# A helical minibinder against a DinB family protein

The starting design was an 84-residue minibinder that rested its second and third helices, and the loop between them, against a DinB family protein from a Chloroflexota bacterium.

Target sequence: MYPLPVTAAPTAAALDERLTRLAEAREALLDALEGLDQARFVRRPPDPAAEGDRRWSIREVLWHVADSDRCWRGWIEGALRGEGVTRFHGVRRPAHLNTLPQLIESLEEQRAATLALLGGLDEDADLTTRRPTPSHDRSVLEALDHLTSHDREHAEQIAALAALPPGEER

Starting design: SAQELFLEALEELIEVFEEEGEEERAELTRQVKEDYEDVPVDEGLTKKIAIDLILDLLEDIVEEFGDDDLDKDKYMEIVKEKLQ

Predicted complex (target, then binder):
Amino acid sequence: MYPLPVTAAPTAAALDERLTRLAEAREALLDALEGLDQARFVRRPPDPAAEGDRRWSIREVLWHVADSDRCWRGWIEGALRGEGVTRFHGVRRPAHLNTLPQLIESLEEQRAATLALLGGLDEDADLTTRRPTPSHDRSVLEALDHLTSHDREHAEQIAALAALPPGEER
Amino acid sequence: SAQELFLEALEELIEVFEEEGEEERAELTRQVKEDYEDVPVDEGLTKKIAIDLILDLLEDIVEEFGDDDLDKDKYMEIVKEKLQ
Repeated sequence: MYPLPVTAAPTAAALDERLTRLAEAREALLDALEGLDQARFVRRPPDPAAEGDRRWSIREVLWHVADSDRCWRGWIEGALRGEGVTRFHGVRRPAHLNTLPQLIESLEEQRAATLALLGGLDEDADLTTRRPTPSHDRSVLEALDHLTSHDREHAEQIAALAALPPGEER
Repeated sequence: SAQELFLEALEELIEVFEEEGEEERAELTRQVKEDYEDVPVDEGLTKKIAIDLILDLLEDIVEEFGDDDLDKDKYMEIVKEKLQ
């Protein structure tokens, strides 16, 4: 008698769908970095009066993406214990992380830790109960949807910053 | 080359911090200089980008060490002379 295929529980299938979308969004982010030289990586947008994330170079964008992964991973751990938080405490980019390879390594390290957490969840993990976040209540699955959108939005930002006129890079 | 001038400006800043007894500032600047030796900014480096990178470093020093009284203008004058 052939053993029947083992199918994933409905929650496990929903998690697998999110992991696929997350990987696709991360690929789009990394694609936006393809061929990027160090000067384009660190140059600031041209308006010195801009504030907040409008002052960011791609270096700051990548750190923010890595740090967001860390923050949401911490939130997911808490949510699995029935907790939520309405404020994340971001960490500033360490001053010695300046090069494209260093920031890609940071990004990969944080994503790998997030994927390890998600890969270790048992079948009964609560992925659907909404808990407080800094914006509105979300489940773990909805937090992964947010991370997916976050990567795609920053991929677009990276592409725009990389495309700025080359006149300041002579 | 602009890359060489940029690295020389960082070295001058290291020396100034050392003369002032600001060893933590000097060490951080040395680490940043090593980053740009390992992965040069190269042909895309302009004077404006070099200035912005040094301003970023000075802000990082302020935040890392709680050095709210650091006179960024003082150090920028020193490095702008080197970037000429």

Helix 2 lay along the target's Ala95, His96 and Asn98, and the loop covered target Gln38 and Ala39. Helix 3 set Leu53 against target Val42, while its Asp56 paired with target Arg44 and Arg59, and its Asp60 with Arg92 and Arg93.

All structures were modelled, and every verdict on binding is a prediction from those models, not a measurement. Each design was made from the incumbent, the best so far, and compared with it. Mutated residues belong to the binder, and the partners they touch to the target.

1. In p.Asp35Asn + p.Glu43Gln, two acids became amides. Asp35 had hydrogen-bonded to target Asn98 and Gln102; Glu43 had no steady partner. The design outperformed the start in silico and became the incumbent. Asn35 kept those bonds and added the His96 backbone, while Gln43 engaged Asp37, Gln38 and Ala39. Shedding negative charge near target Asp37 may have helped.

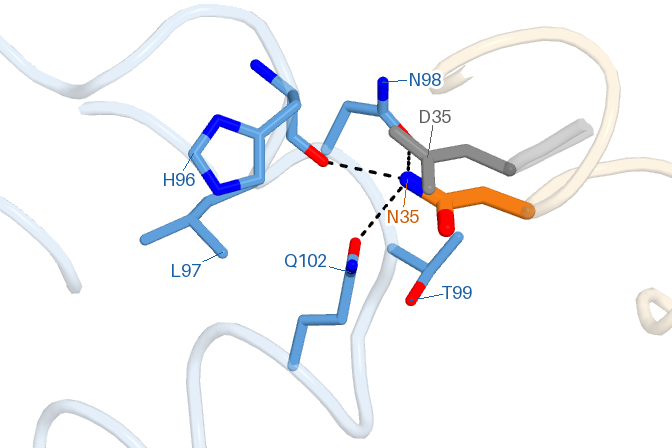
p.Asp35Asn near target His96, Asn98 and Gln102, with the old side chain gray, the new one orange and target residues blue. The close-ups each come from a single predicted structure, whose polar contacts are dashed; the text counts only contacts that most of the models share.

2. Before p.Val32Glu + p.Leu53Met + p.Glu59Lys, Val32 grazed target Ala95, His96 and Asn98, Leu53 rested on Val42, and Glu59 brushed Arg92. The design ranked far worse, with no reliable placement. Charge replacing a nonpolar side chain, or lysine near arginine, could have been responsible.

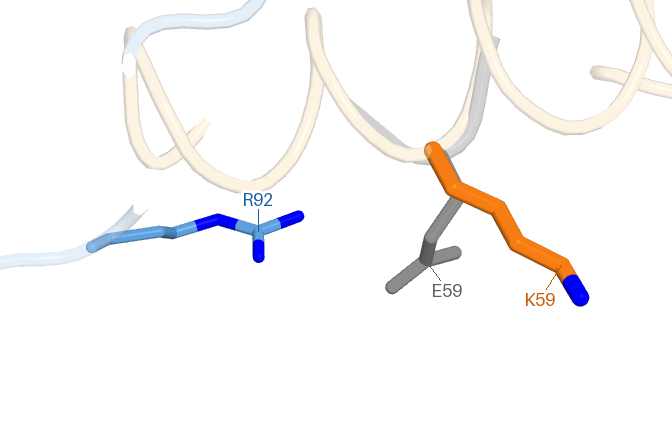
p.Glu59Lys by target Arg92, overlaid on the incumbent's pose.

3. The mutations p.Leu45Tyr + p.Ile51Arg + p.Glu63Tyr replaced a leucine touching target Ala39, an isoleucine without steady contact and a glutamate against Arg92. Computed binding went up, and all were carried forward. The tyrosines kept the same partners, Arg51 remained unengaged, and binder Asp42 gained contact with Asp37 and the Gln38 backbone. The loop may have seated better.

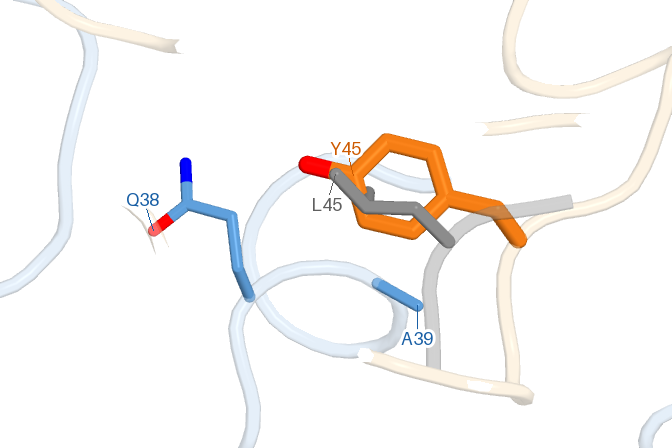
p.Leu45Tyr beside target Gln38 and Ala39.

4. With p.Val32Ala + p.Tyr36Phe + p.Glu64Asp, each side chain was trimmed. Val32 had touched target Asn98, Tyr36 had lain against Gln38 and Asn98 while hydrogen-bonding to Arg59, and Glu64 had bonded to the Ala95 backbone. The design was far less likely to bind, by the model, and its position was uncertain. The missing hydroxyl and shorter reach were plausible causes.

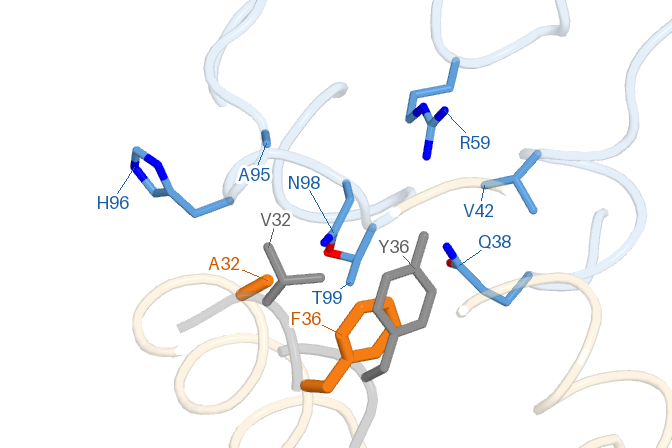
p.Tyr36Phe and p.Val32Ala among target Gln38, Arg59, Ala95 and Asn98.

5. Next came p.Asn35Thr + p.Asp42Gln + p.Lys48Tyr. Asn35 had hydrogen-bonded to target His96 and Asn98, Asp42 to the Gln38 and Ala39 backbone, and Lys48 had skimmed Glu169. This design ranked worse. Thr35 lost the His96 bond, Gln42 the Gln38 bond, and binder Glu64 let go of Ala95, suggesting that bonds to the target backbone mattered.

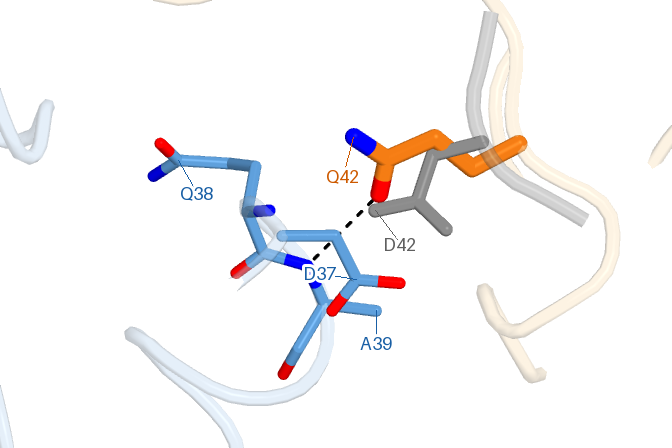
p.Asp42Gln beside target Asp37, Gln38 and Ala39.

6. The set p.Leu5Glu + p.Asp38Glu + p.Val62Ala altered residues with no steady target contact. It outperformed the incumbent in silico and replaced it. The new residues also stayed clear, but binder Leu28 gained His96 and Asn35 settled against Asn98, while Asp56 lost its Arg59 salt bridge. The contacts did not readily explain the gain.

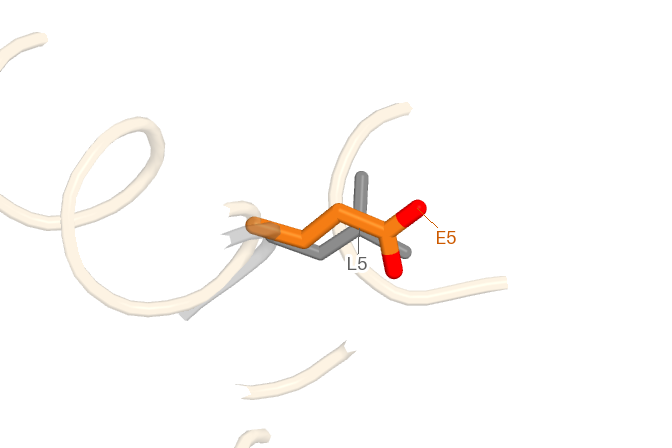
p.Leu5Glu, with no target residue near enough to draw.

7. Ahead of p.Tyr45Gln + p.Leu53Lys + p.Asp60Glu, Tyr45 grazed target Gln38 and Ala39, Leu53 covered Val42, and Asp60 paired with Arg92 and Arg93. Computed binding fell sharply, and no dependable pose emerged. Lysine probably suited the nonpolar Val42 poorly, and glutamate may have overreached.

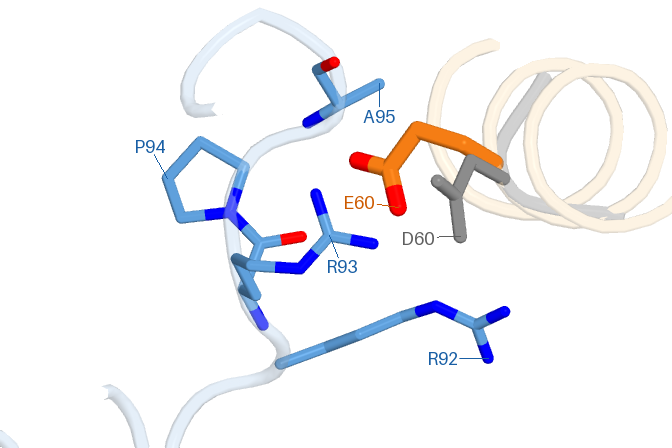
p.Asp60Glu by target Arg92, Arg93 and Ala95, overlaid on the incumbent's pose.

8. In p.Tyr36Gly + p.Leu53Met + p.Asp60Phe, the residues replaced had held target Gln38, Asn98 and Arg59 (Tyr36), Val42 (Leu53), and Arg92 and Arg93 (Asp60). The design underperformed by a wide margin in silico. Gly36 had no steady partner, Met53 left Val42, and Phe60 lay along Arg92 to Ala95. Its ring could not form salt bridges, and its packing apparently failed to offset the combined losses.

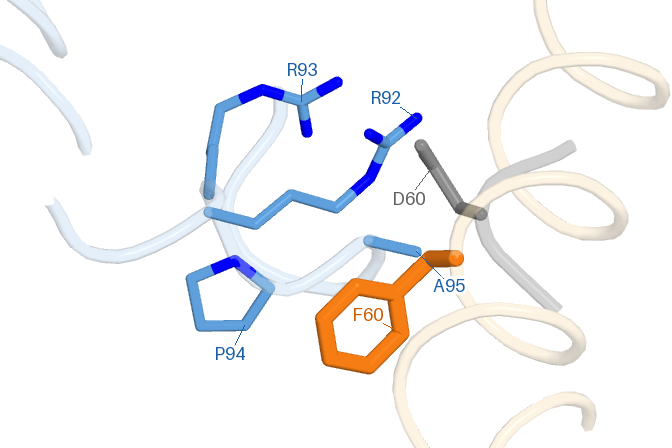
p.Asp60Phe against target Arg92, Arg93, Pro94 and Ala95.

9. The combination p.Tyr36Phe + p.Asp42Lys + p.Asp56His changed the partners of target Arg59, the Gln38 and Ala39 backbone, and Arg44, respectively. It ranked far worse and could not be placed with confidence. Removing a hydroxyl and an acid that both faced arginines probably cost more than any attraction of lysine to target Asp37 returned.

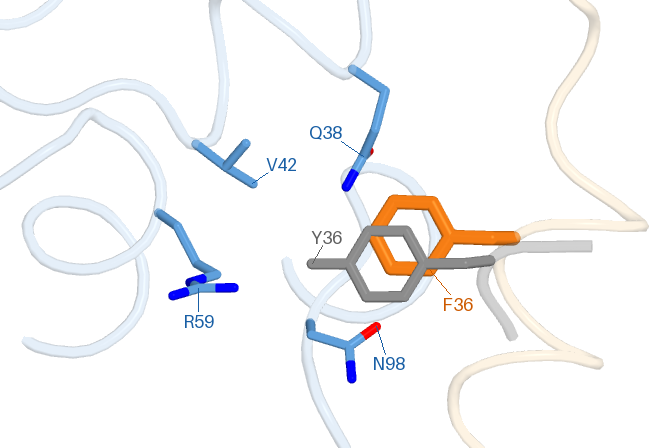
p.Tyr36Phe among target Gln38, Val42, Arg59 and Asn98.

10. Before p.Leu28Phe + p.Leu53Met + p.Glu59Met, Leu28 lay on target Ala95 and His96, Leu53 on Val42, and Glu59 just reached Arg92. By the model, binding became far less likely. Phe28 kept only Ala95, although both methionines retained the old partners. A poorly fitting ring or lost charge near Arg92 may have contributed.

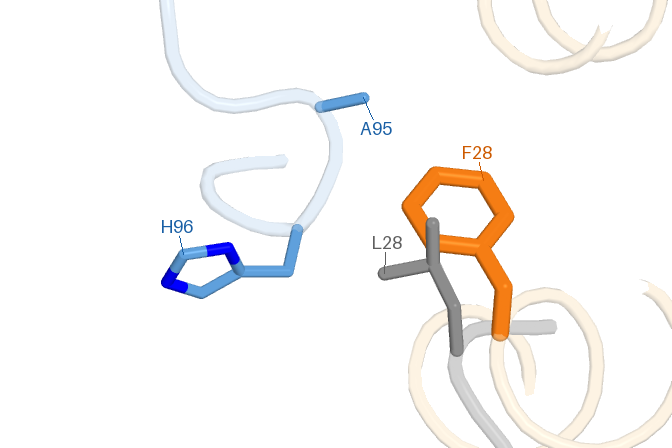
p.Leu28Phe beside target Ala95 and His96.

11. The pair p.Asn35Met + p.Lys48His replaced the amide bonded to target His96 and Asn98, and a lysine at the edge of Glu168 and Glu169. Computed binding dropped steeply, leaving no trustworthy pose. Methionine could not reproduce the amide's hydrogen bonds, the likelier explanation.

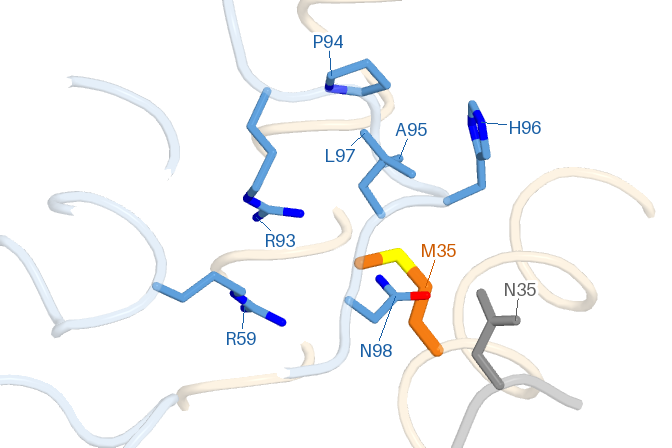
p.Asn35Met near target His96 and Asn98, overlaid on the incumbent's pose.

12. With p.Glu59Gln + p.Glu64Leu, one acid skirting target Arg92 and another bonded to the Ala95 backbone were neutralized. The design ranked far worse. Gln59 still brushed Arg92, but Leu64 had no steady contact, and helix 2 loosened at His96 and Asn98. Glu64 may have helped anchor that target loop.

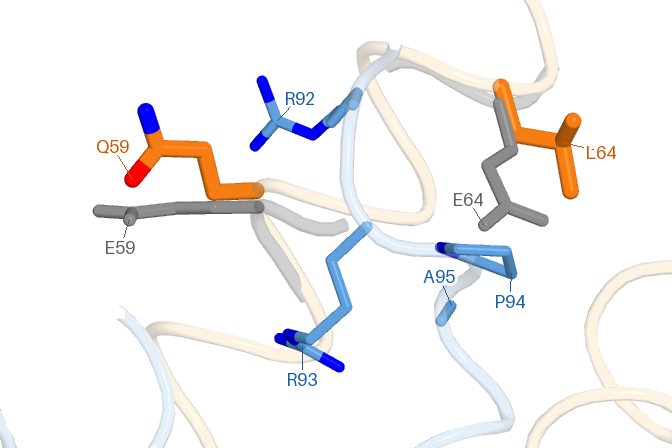
p.Glu64Leu and p.Glu59Gln near target Arg92, Arg93 and Ala95.

13. The mutations p.Val32Ala + p.Leu53Ala shortened the side chains resting on target Asn98 and Val42. In silico, the design greatly underperformed. Ala32 only skimmed the target, Ala53 lost Val42, and binder Asn35 released Asn98. Alanine was probably too small at one or both sites.

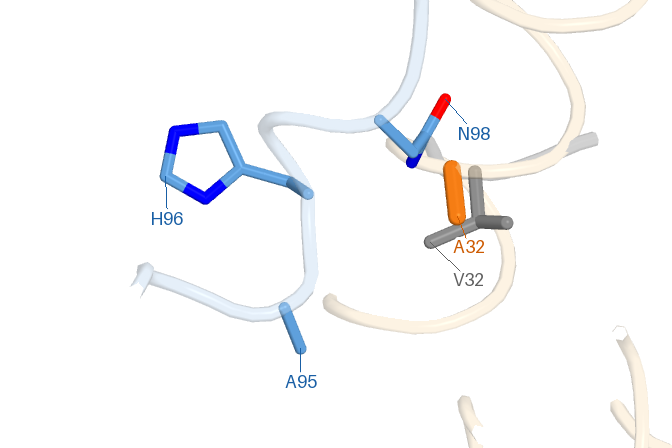
p.Val32Ala beside target Ala95, His96 and Asn98.

14. In p.Leu28Phe + p.Tyr36Pro + p.Asp56Glu, the old residues had met target Ala95 and His96 (Leu28), Gln38, Asn98 and Arg59 (Tyr36), and Arg44 (Asp56). The design was much less likely to bind, by the model, and lacked a credible pose. Proline removed the phenol ring and may also have distorted helix 2.

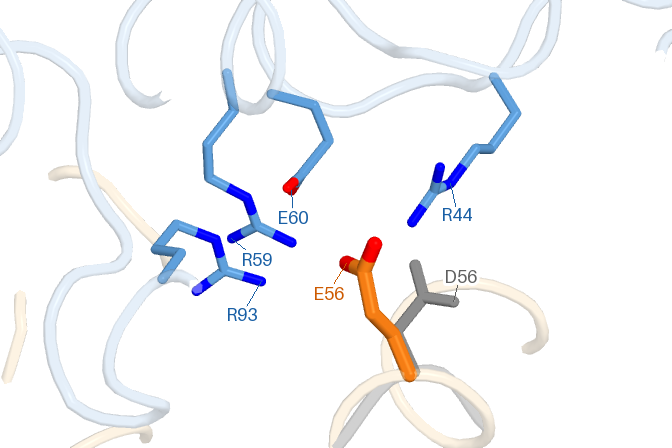
p.Asp56Glu near target Arg44, Arg59 and Glu60, overlaid on the incumbent's pose.

15. Before p.Gln31Ser + p.Val39Asn + p.Tyr63Val, Gln31 grazed target His96, Val39 touched Gln38, and Tyr63 lay against Arg92. Computed binding went far down. Those contacts survived and Asn39 added Thr99, but binder Tyr36 lost its Arg59 bond and Val32 left Asn98. The damage may therefore have been indirect.

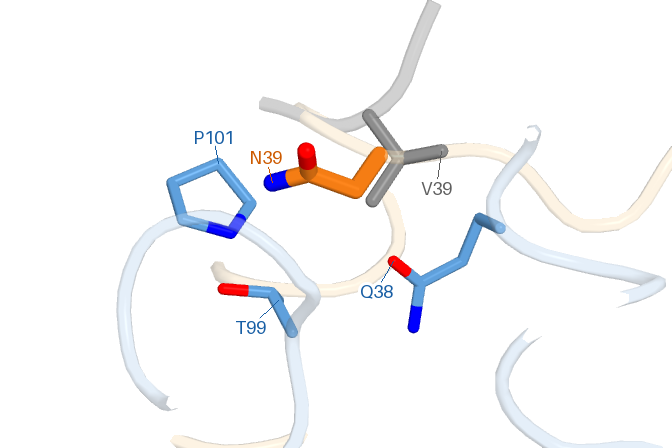
p.Val39Asn near target Gln38, Thr99 and Pro101.

16. The set p.Gln31Tyr + p.Asp42Ser + p.Glu59Leu changed light contacts with target His96 and Arg92, along with the aspartate bonded to the Gln38 and Ala39 backbone. It ranked far worse, with its placement unresolved. Serine may have held the loop less well, though the cause remained unclear.

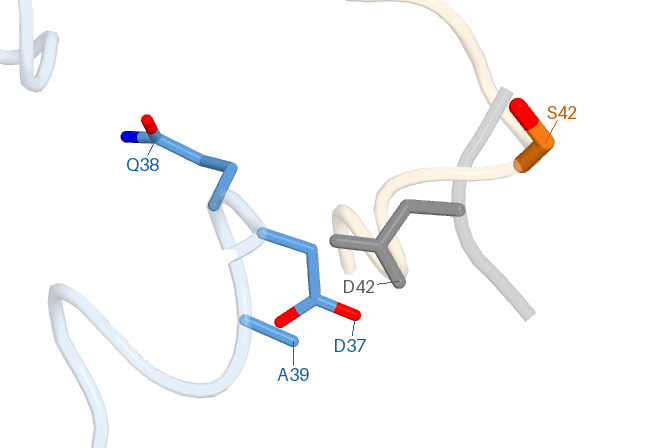
p.Asp42Ser beside target Asp37, Gln38 and Ala39.

17. In p.Asn35Met + p.Leu53Met + p.Glu64Ile, nonpolar side chains replaced the partners of target His96 and Asn98, of Val42, and of Ala95. The design underperformed heavily in silico, and no convincing pose was found. Losing hydrogen-bonding groups at both 35 and 64 was the probable cause.

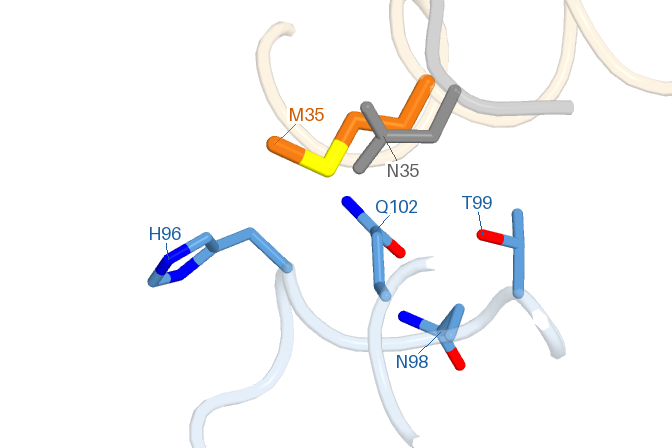
p.Asn35Met near target His96, Asn98 and Gln102.

Design 6, which included the mutations of designs 1 and 3, was the best overall. It ranked far better than the start, with a confidently predicted interface in which its Arg51 also hydrogen-bonded to the backbone of target Arg170.

Final design: SAQEEFLEALEELIEVFEEEGEEERAELTRQVKENYEEVPVDQGYTKKIARDLILDLLEDIAYEFGDDDLDKDKYMEIVKEKLQ

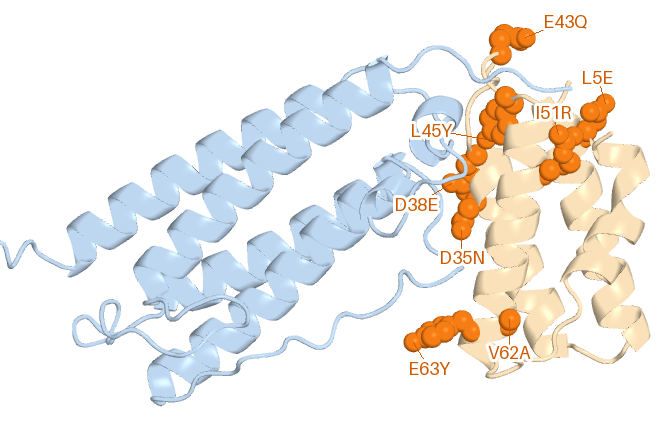
The final complex, with the target pale blue, the binder pale orange and side chains that differ from the start as orange spheres.

Because mutations always came in groups, the preferences of single positions remain inferences. Along the target's Ala95 to Asn98 loop, the predictions favored aliphatic Leu28 and Val32, an amide at binder position 35, and a glutamate at 64 able to reach the backbone. They favored tyrosine at 36, its ring against target Gln38 and Asn98 and its hydroxyl toward Arg59. Leu53 suited target Val42, and binder Val39, Ile49 and Tyr63 supplied packing on Gln38, Arg43 and Arg92. Short acids were preferred at binder 56 and 60, facing the target's arginines, and at 42, bonded to the Gln38 and Ala39 backbone despite the nearby Asp37.

The predictions disfavored designs that replaced these hydrogen-bonding groups with nonpolar ones, shrank or charged positions 32 and 53, or enlarged Leu28. Even those containing mild exchanges, such as phenylalanine at 36 or methionine at 53, consistently ranked far worse.